A minibinder for a CopG ribbon-helix-helix protein

The starting design is an 84-residue helical minibinder that lies against helices of its target, a ribbon-helix-helix CopG domain-containing protein from Chloroflexota. All structures and binding outcomes here come from computation, not experiment.

Target: MKRTMIYLPEQTHEGLRKLAFEANTSIAELIRQAIDAIYGEDIEDIQDMEEELIKYQAHPESAIELQKYLRQRKAHVSA

Starting design: SPSRRSKIERLKRILELQLSKAEEEDPEFAEVLKELIKFVEEEEEEEDEEEVIKTVISILGDIAAATGSIMAAALYNFLNKVFN

A model of the two together, with the target as the first chain:
């Protein structure tokens, strides 16, 4: 787990402290949950797309085969 | 907490995230992505969500076939995995 420092408005920090106490959790956990709810899908898609790009870069034969397939498919559709 | 994004909203976010990368790595493909984002924005209120997604995937396939762009090919395959 990587450590990151953030500065929060006083009112925000106080609100999170009360919410954390009521939920029997930490301010850090509330922040993690909120970030995951808003950005979790984006972060996953960034990672999955990067893995897909790396696969094609590492295996050019797969990209060539896909391009050949797509060219053949396009030739049939555009008739 | 907020609802999950619709399929069209997720598609648009994926295109926007890829545009940021393409602007640095594949500027010609970045121009394609800008046009696809514009298309999605124009159609998100007026068409069947599934038809918009199929159209975007088809265009990406055409771009990958015509140009050999590795980014286009990777995005084409990824979107098929996510939506098909």
């Amino acid at each position: 787990m990587k450590r990151t420092m953030i500065y929060l408005p006083e009112q925000t920090h106080e609100g999170l402290r009360k919410l954390a106490f009521e939920a029997n959790t930490s301010i850090a956990e509330l922040i993690r949950q909120a970030i995951d709810a808003i950005y979790g899908e984006d972060i996953e898609d960034i990672q999955d797309m990067e893995e897909e790009l790396i696969k094609y870069q590492a295996h050019p034969e797969s990209a060539i085969e896909l391009q050949k397939y797509l060219r053949q498919r396009k030739a049939h559709v555009s008739a | 907490s907020p609802s999950r994004r619709s399929k069209i909203e997720r598609l648009k976010r994926i295109l926007e995230l890829q545009l940021s990368k393409a602007e640095e790595e594949d500027p010609e493909f970045a121009e394609v992505l800008k046009e696809l984002i514009k298309f999605v924005e124009e159609e998100e209120e007026e068409e069947d969500e599934e038809e918009v997604i199929k159209t975007v995937i088809s265009i990406l396939g055409d771009i990958a076939a015509a140009t050999g762009s590795i980014m286009a090919a990777a995005l084409y395959n990824f979107l098929n995995k996510v939506f098909n």

The binder's first helix faces an acidic stretch of the target, including E41, D42, D45 and E50. Its fourth helix lies across the target's M49, E52, L53 and Y56, and its third reaches Q67, L70 and R71. Every substitution is made in the binder, on the running best.

Is my colleague right that F to R at position 78 weakens predicted binding? Yes, it does. The binder's F78, in helix 4, packs against the target's D45, D48 and M49, whereas the arginine design has no reliable pose. Despite the nearby acids, a flexible charged chain probably cannot replace the ring's broad surface.

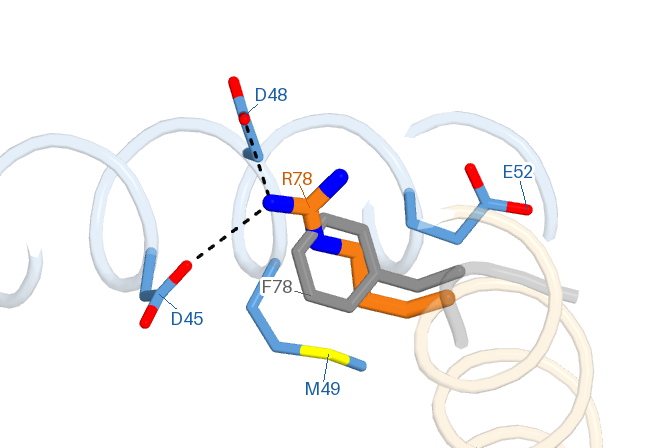
F to R at position 78 near the target's D45, D48, M49 and E52, with the old side chain gray, the new one orange and target residues blue. Each close-up shows one of several predicted models, with close polar atoms joined by dashes; the text counts only contacts that most of the models share.

Does R to L at position 10 affect predicted binding? It seems to: binding weakens sharply. The binder's R10, in helix 1, forms salt bridges with the target's E41 and D45. Leucine cannot make these, which may be why this design cannot be placed with confidence.

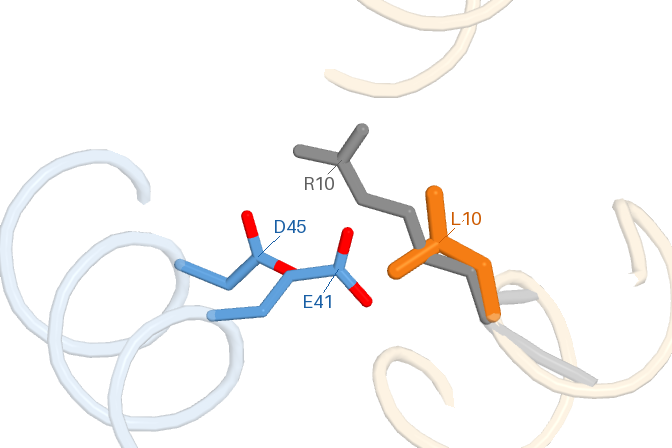
R to L at position 10, laid onto the earlier design's pose, near the target's E41 and D45.

Would you expect A to I at position 73 to bind more tightly or more loosely? More tightly, the prediction says. In helix 4, alanine only grazes the target's Y56 and L66, while isoleucine packs against both and A63, apparently filling a hydrophobic gap. This design becomes the running best.

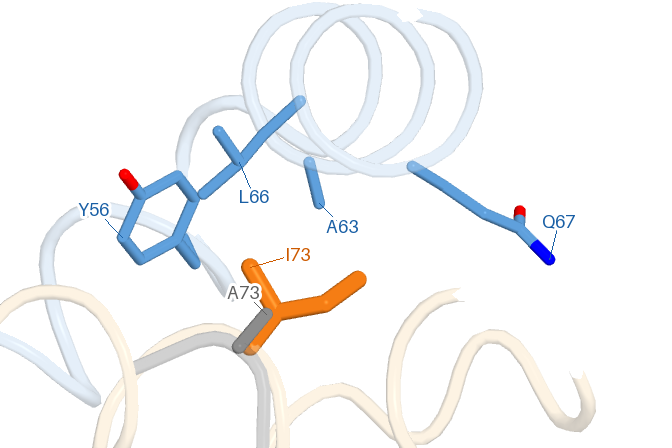
A to I at position 73 near the target's Y56, A63, L66 and Q67.

Is it true that Y to K at position 76 gives poorer predicted binding? Yes. Lysine keeps this helix 4 position against the target's L70 but loses tyrosine's hydrogen bond to the target's R73, whose positive charge may also repel it. The binder's N77 loses contact with the target's E52 as well.

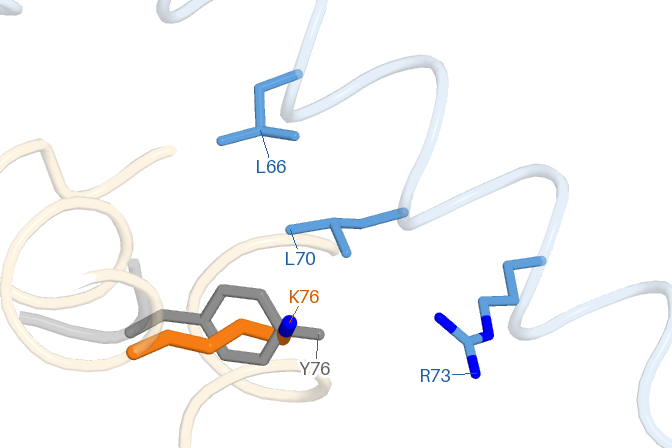
Y to K at position 76 near the target's L66, L70 and R73.

Tell me whether N to S at position 77 affects binding. It seems to: predicted binding improves. Asparagine, in helix 4, hydrogen-bonds to and packs against the target's E52; serine does both with E52 and Y56. The smaller polar group probably fits better, and the binder's D62 also gains a salt bridge to the target's R73. Serine is carried forward.

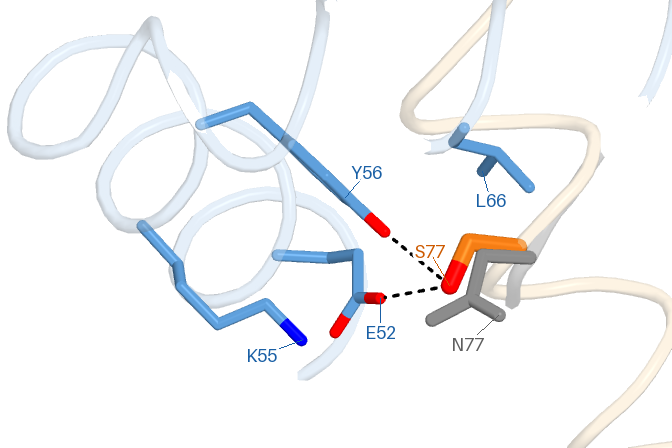
N to S at position 77 near the target's E52, K55, Y56 and L66.

Does L to R at position 17 tighten or loosen predicted binding? It tightens it, making this the running best. Leucine, in helix 1, touches the target's I46 and M49; arginine keeps only I46, and the salt bridge from the binder's D62 disappears. These contacts do not explain the gain, though general attraction to the acidic surface might.

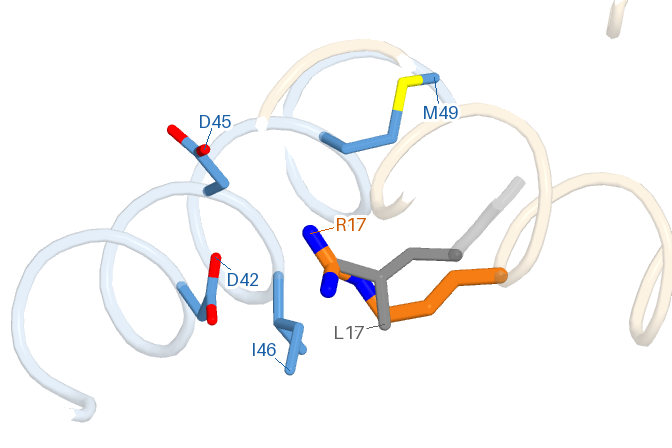
L to R at position 17 near the target's D42, D45, I46 and M49.

My colleague expects A to L at position 74 to bind more poorly; do you agree? The prediction does, by a large margin. Alanine, in helix 4, sits against the target's E52 and L53. Leucine trades E52 for Y56, while the binder's K21 loses the target's E50 and L53, and its I73 loses Y56. The extra bulk probably shifts the whole interface.

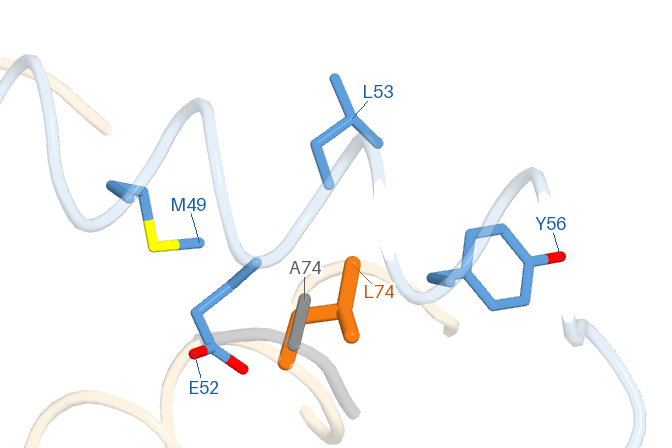
A to L at position 74 near the target's M49, E52, L53 and Y56.

Does K to R at position 21 affect predicted binding? It doesn't appear to. From helix 1, either residue forms a salt bridge with the target's E50 and packs against L53, so lysine stays.

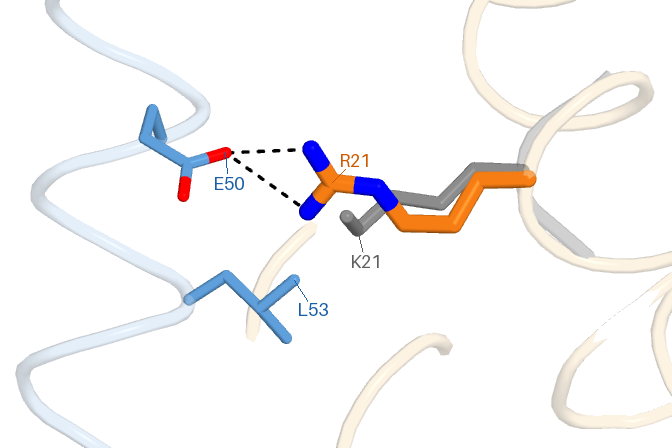
K to R at position 21 near the target's E50 and L53.

Would you kindly say whether K to R at position 38 binds more tightly or more loosely? Neither; predicted binding is similar. This helix 2 position makes no lasting target contact with either side chain.

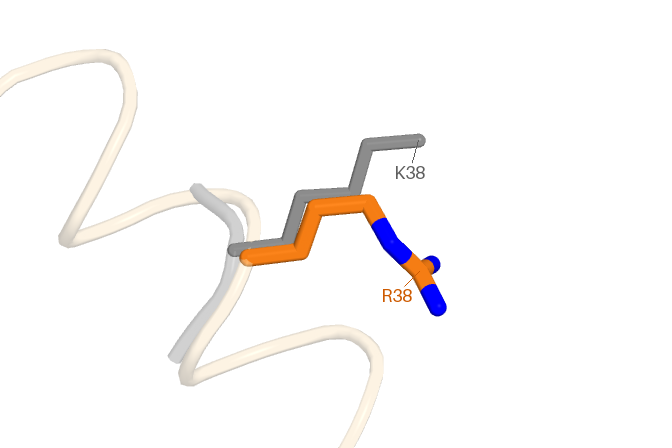
K to R at position 38, with no target residue close enough to draw.

Is it true that E to D at position 45 weakens predicted binding? No, binding is comparable. This binder residue lies in a loop, and neither acid steadily contacts the target.

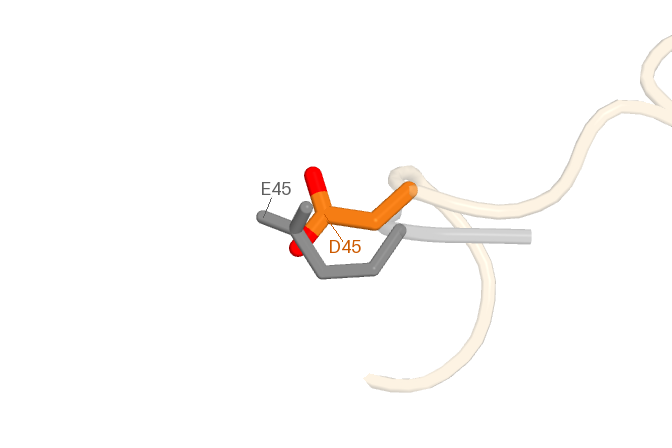
E to D at position 45, with no target residue close enough to draw.

Tell me whether Q to V at position 18 changes predicted binding. Apparently not. Both residues pack from helix 1 against the target's M49, suggesting that glutamine's amide is dispensable. A new contact between the binder's I70 and the target's Q57 brings no evident benefit.

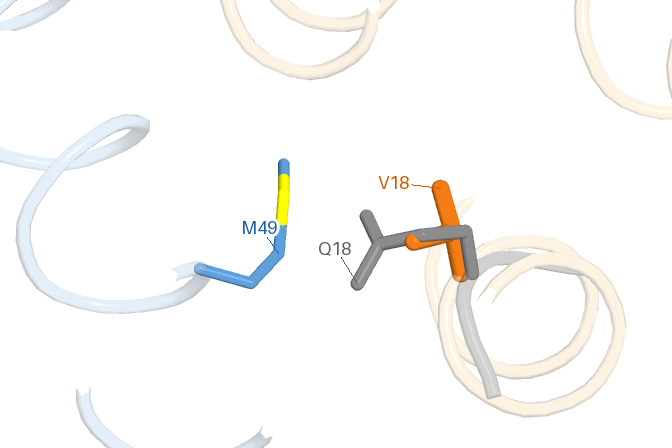
Q to V at position 18 near the target's M49.

Is R to Y at position 10 predicted to bind more tightly or more loosely? Far more loosely. Tyrosine hydrogen-bonds to and packs against the target's D45, but both of arginine's salt bridges vanish, as does the one between the binder's R13 and the target's E41. Together with the leucine result, this suggests that positive charge matters here.

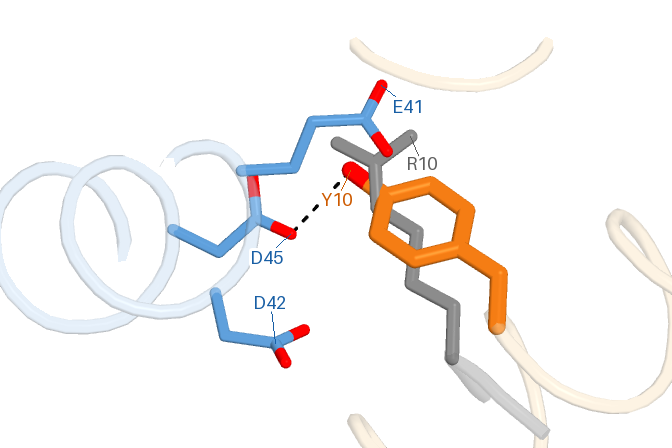
R to Y at position 10 near the target's E41, D42 and D45.

Is my colleague right to expect poorer binding from F to Y at position 78? No, the predictions are comparable. Both rings pack against the target's D45, D48, M49 and E52, and tyrosine adds a hydrogen bond to D45 without a net gain. Given the arginine result, the ring seems to be what counts. Phenylalanine stays.

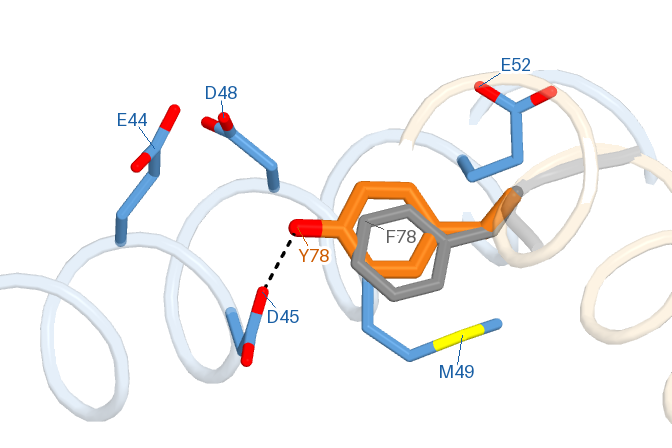
F to Y at position 78 near the target's E44, D45, D48, M49 and E52.

Does K to L at position 21 affect predicted binding? Not noticeably. Leucine gives up the salt bridge with the target's E50 and only brushes L53. Since lysine, arginine and leucine fare alike, that bridge probably contributes little.

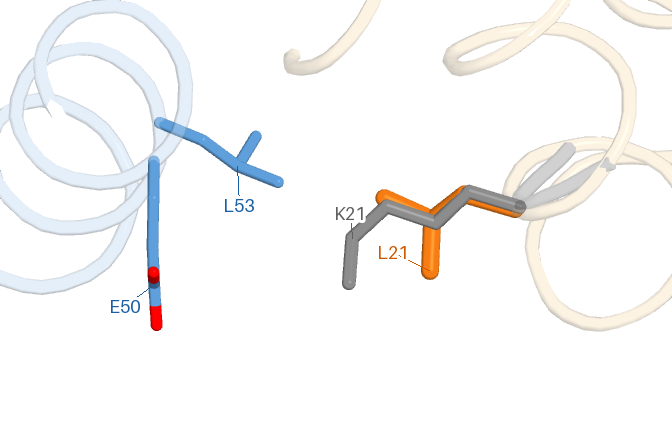
K to L at position 21 near the target's E50 and L53.

Would you expect tighter or looser binding from A to K at position 64? Much looser, by the prediction. Alanine, in helix 3, lightly touches the target's Q67 and L70, whereas lysine just reaches L66. The binder's A65 loses the target's L70, and its I73 loses L66. Lysine may be too long, or repelled by the target's nearby basic residues.

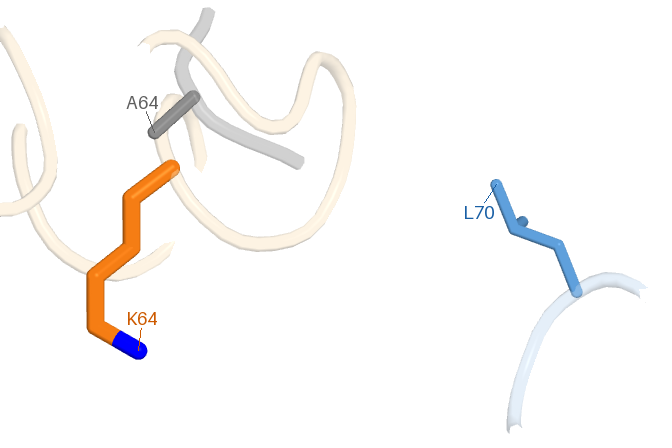
A to K at position 64 near the target's L70.

Is it true that A to S at position 64 lowers predicted binding? No, it is about the same. Serine keeps alanine's light touch on the target's Q67 and L70, suggesting that a small, uncharged residue suits this spot. Alanine stays.

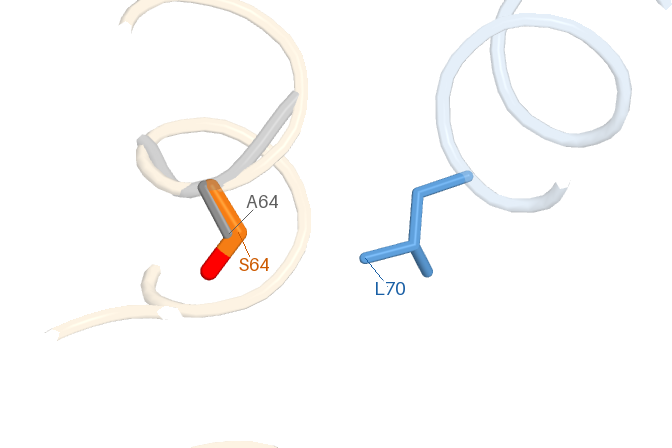
A to S at position 64 near the target's L70.

Tell me whether I to A at position 73 affects binding. It seems to: predicted binding weakens. Alanine retains the target's Y56 but loses A63 and L66, and the binder's S77 loses its hydrogen bond to Y56. New contacts elsewhere do not compensate, supporting the inference that isoleucine fills a gap.

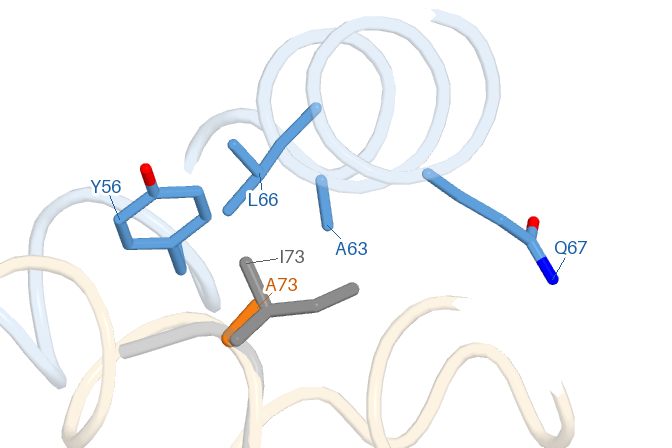
I to A at position 73 near the target's Y56, A63, L66 and Q67.

The best design overall carries three substitutions: A to I at position 73, N to S at position 77 and L to R at position 17. It has a confidently modelled interface and is predicted to bind far better than the start.

Final design: SPSRRSKIERLKRILERQLSKAEEEDPEFAEVLKELIKFVEEEEEEEDEEEVIKTVISILGDIAAATGSIMAIALYSFLNKVFN

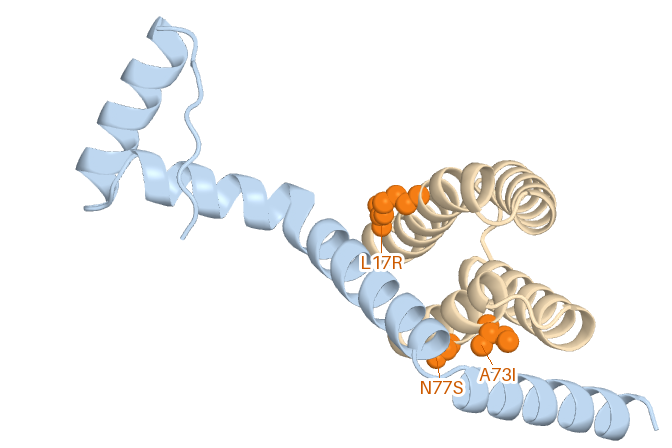
The final complex, with the target pale blue, the binder pale orange and side chains that differ from the start as orange spheres.

Against this target, the predictions favor arginine at binder position 10, pairing with the target's E41 and D45, and arginine over leucine at 17. Along helix 4 they favor a branched hydrophobic residue at 73 for the target's Y56, A63 and L66, tyrosine at 76 for its L70 and R73, serine at 77 for its E52 and Y56, and an aromatic ring at 78 over its D45, D48 and M49. Binder positions 64 and 74 do best kept small, while 18, 21, 38 and 45 tolerate the changes tried. The predictions argue against removing the charge at 10, adding bulk at 74, shrinking 73, or putting a long, positively charged side chain at 64, 76 or 78.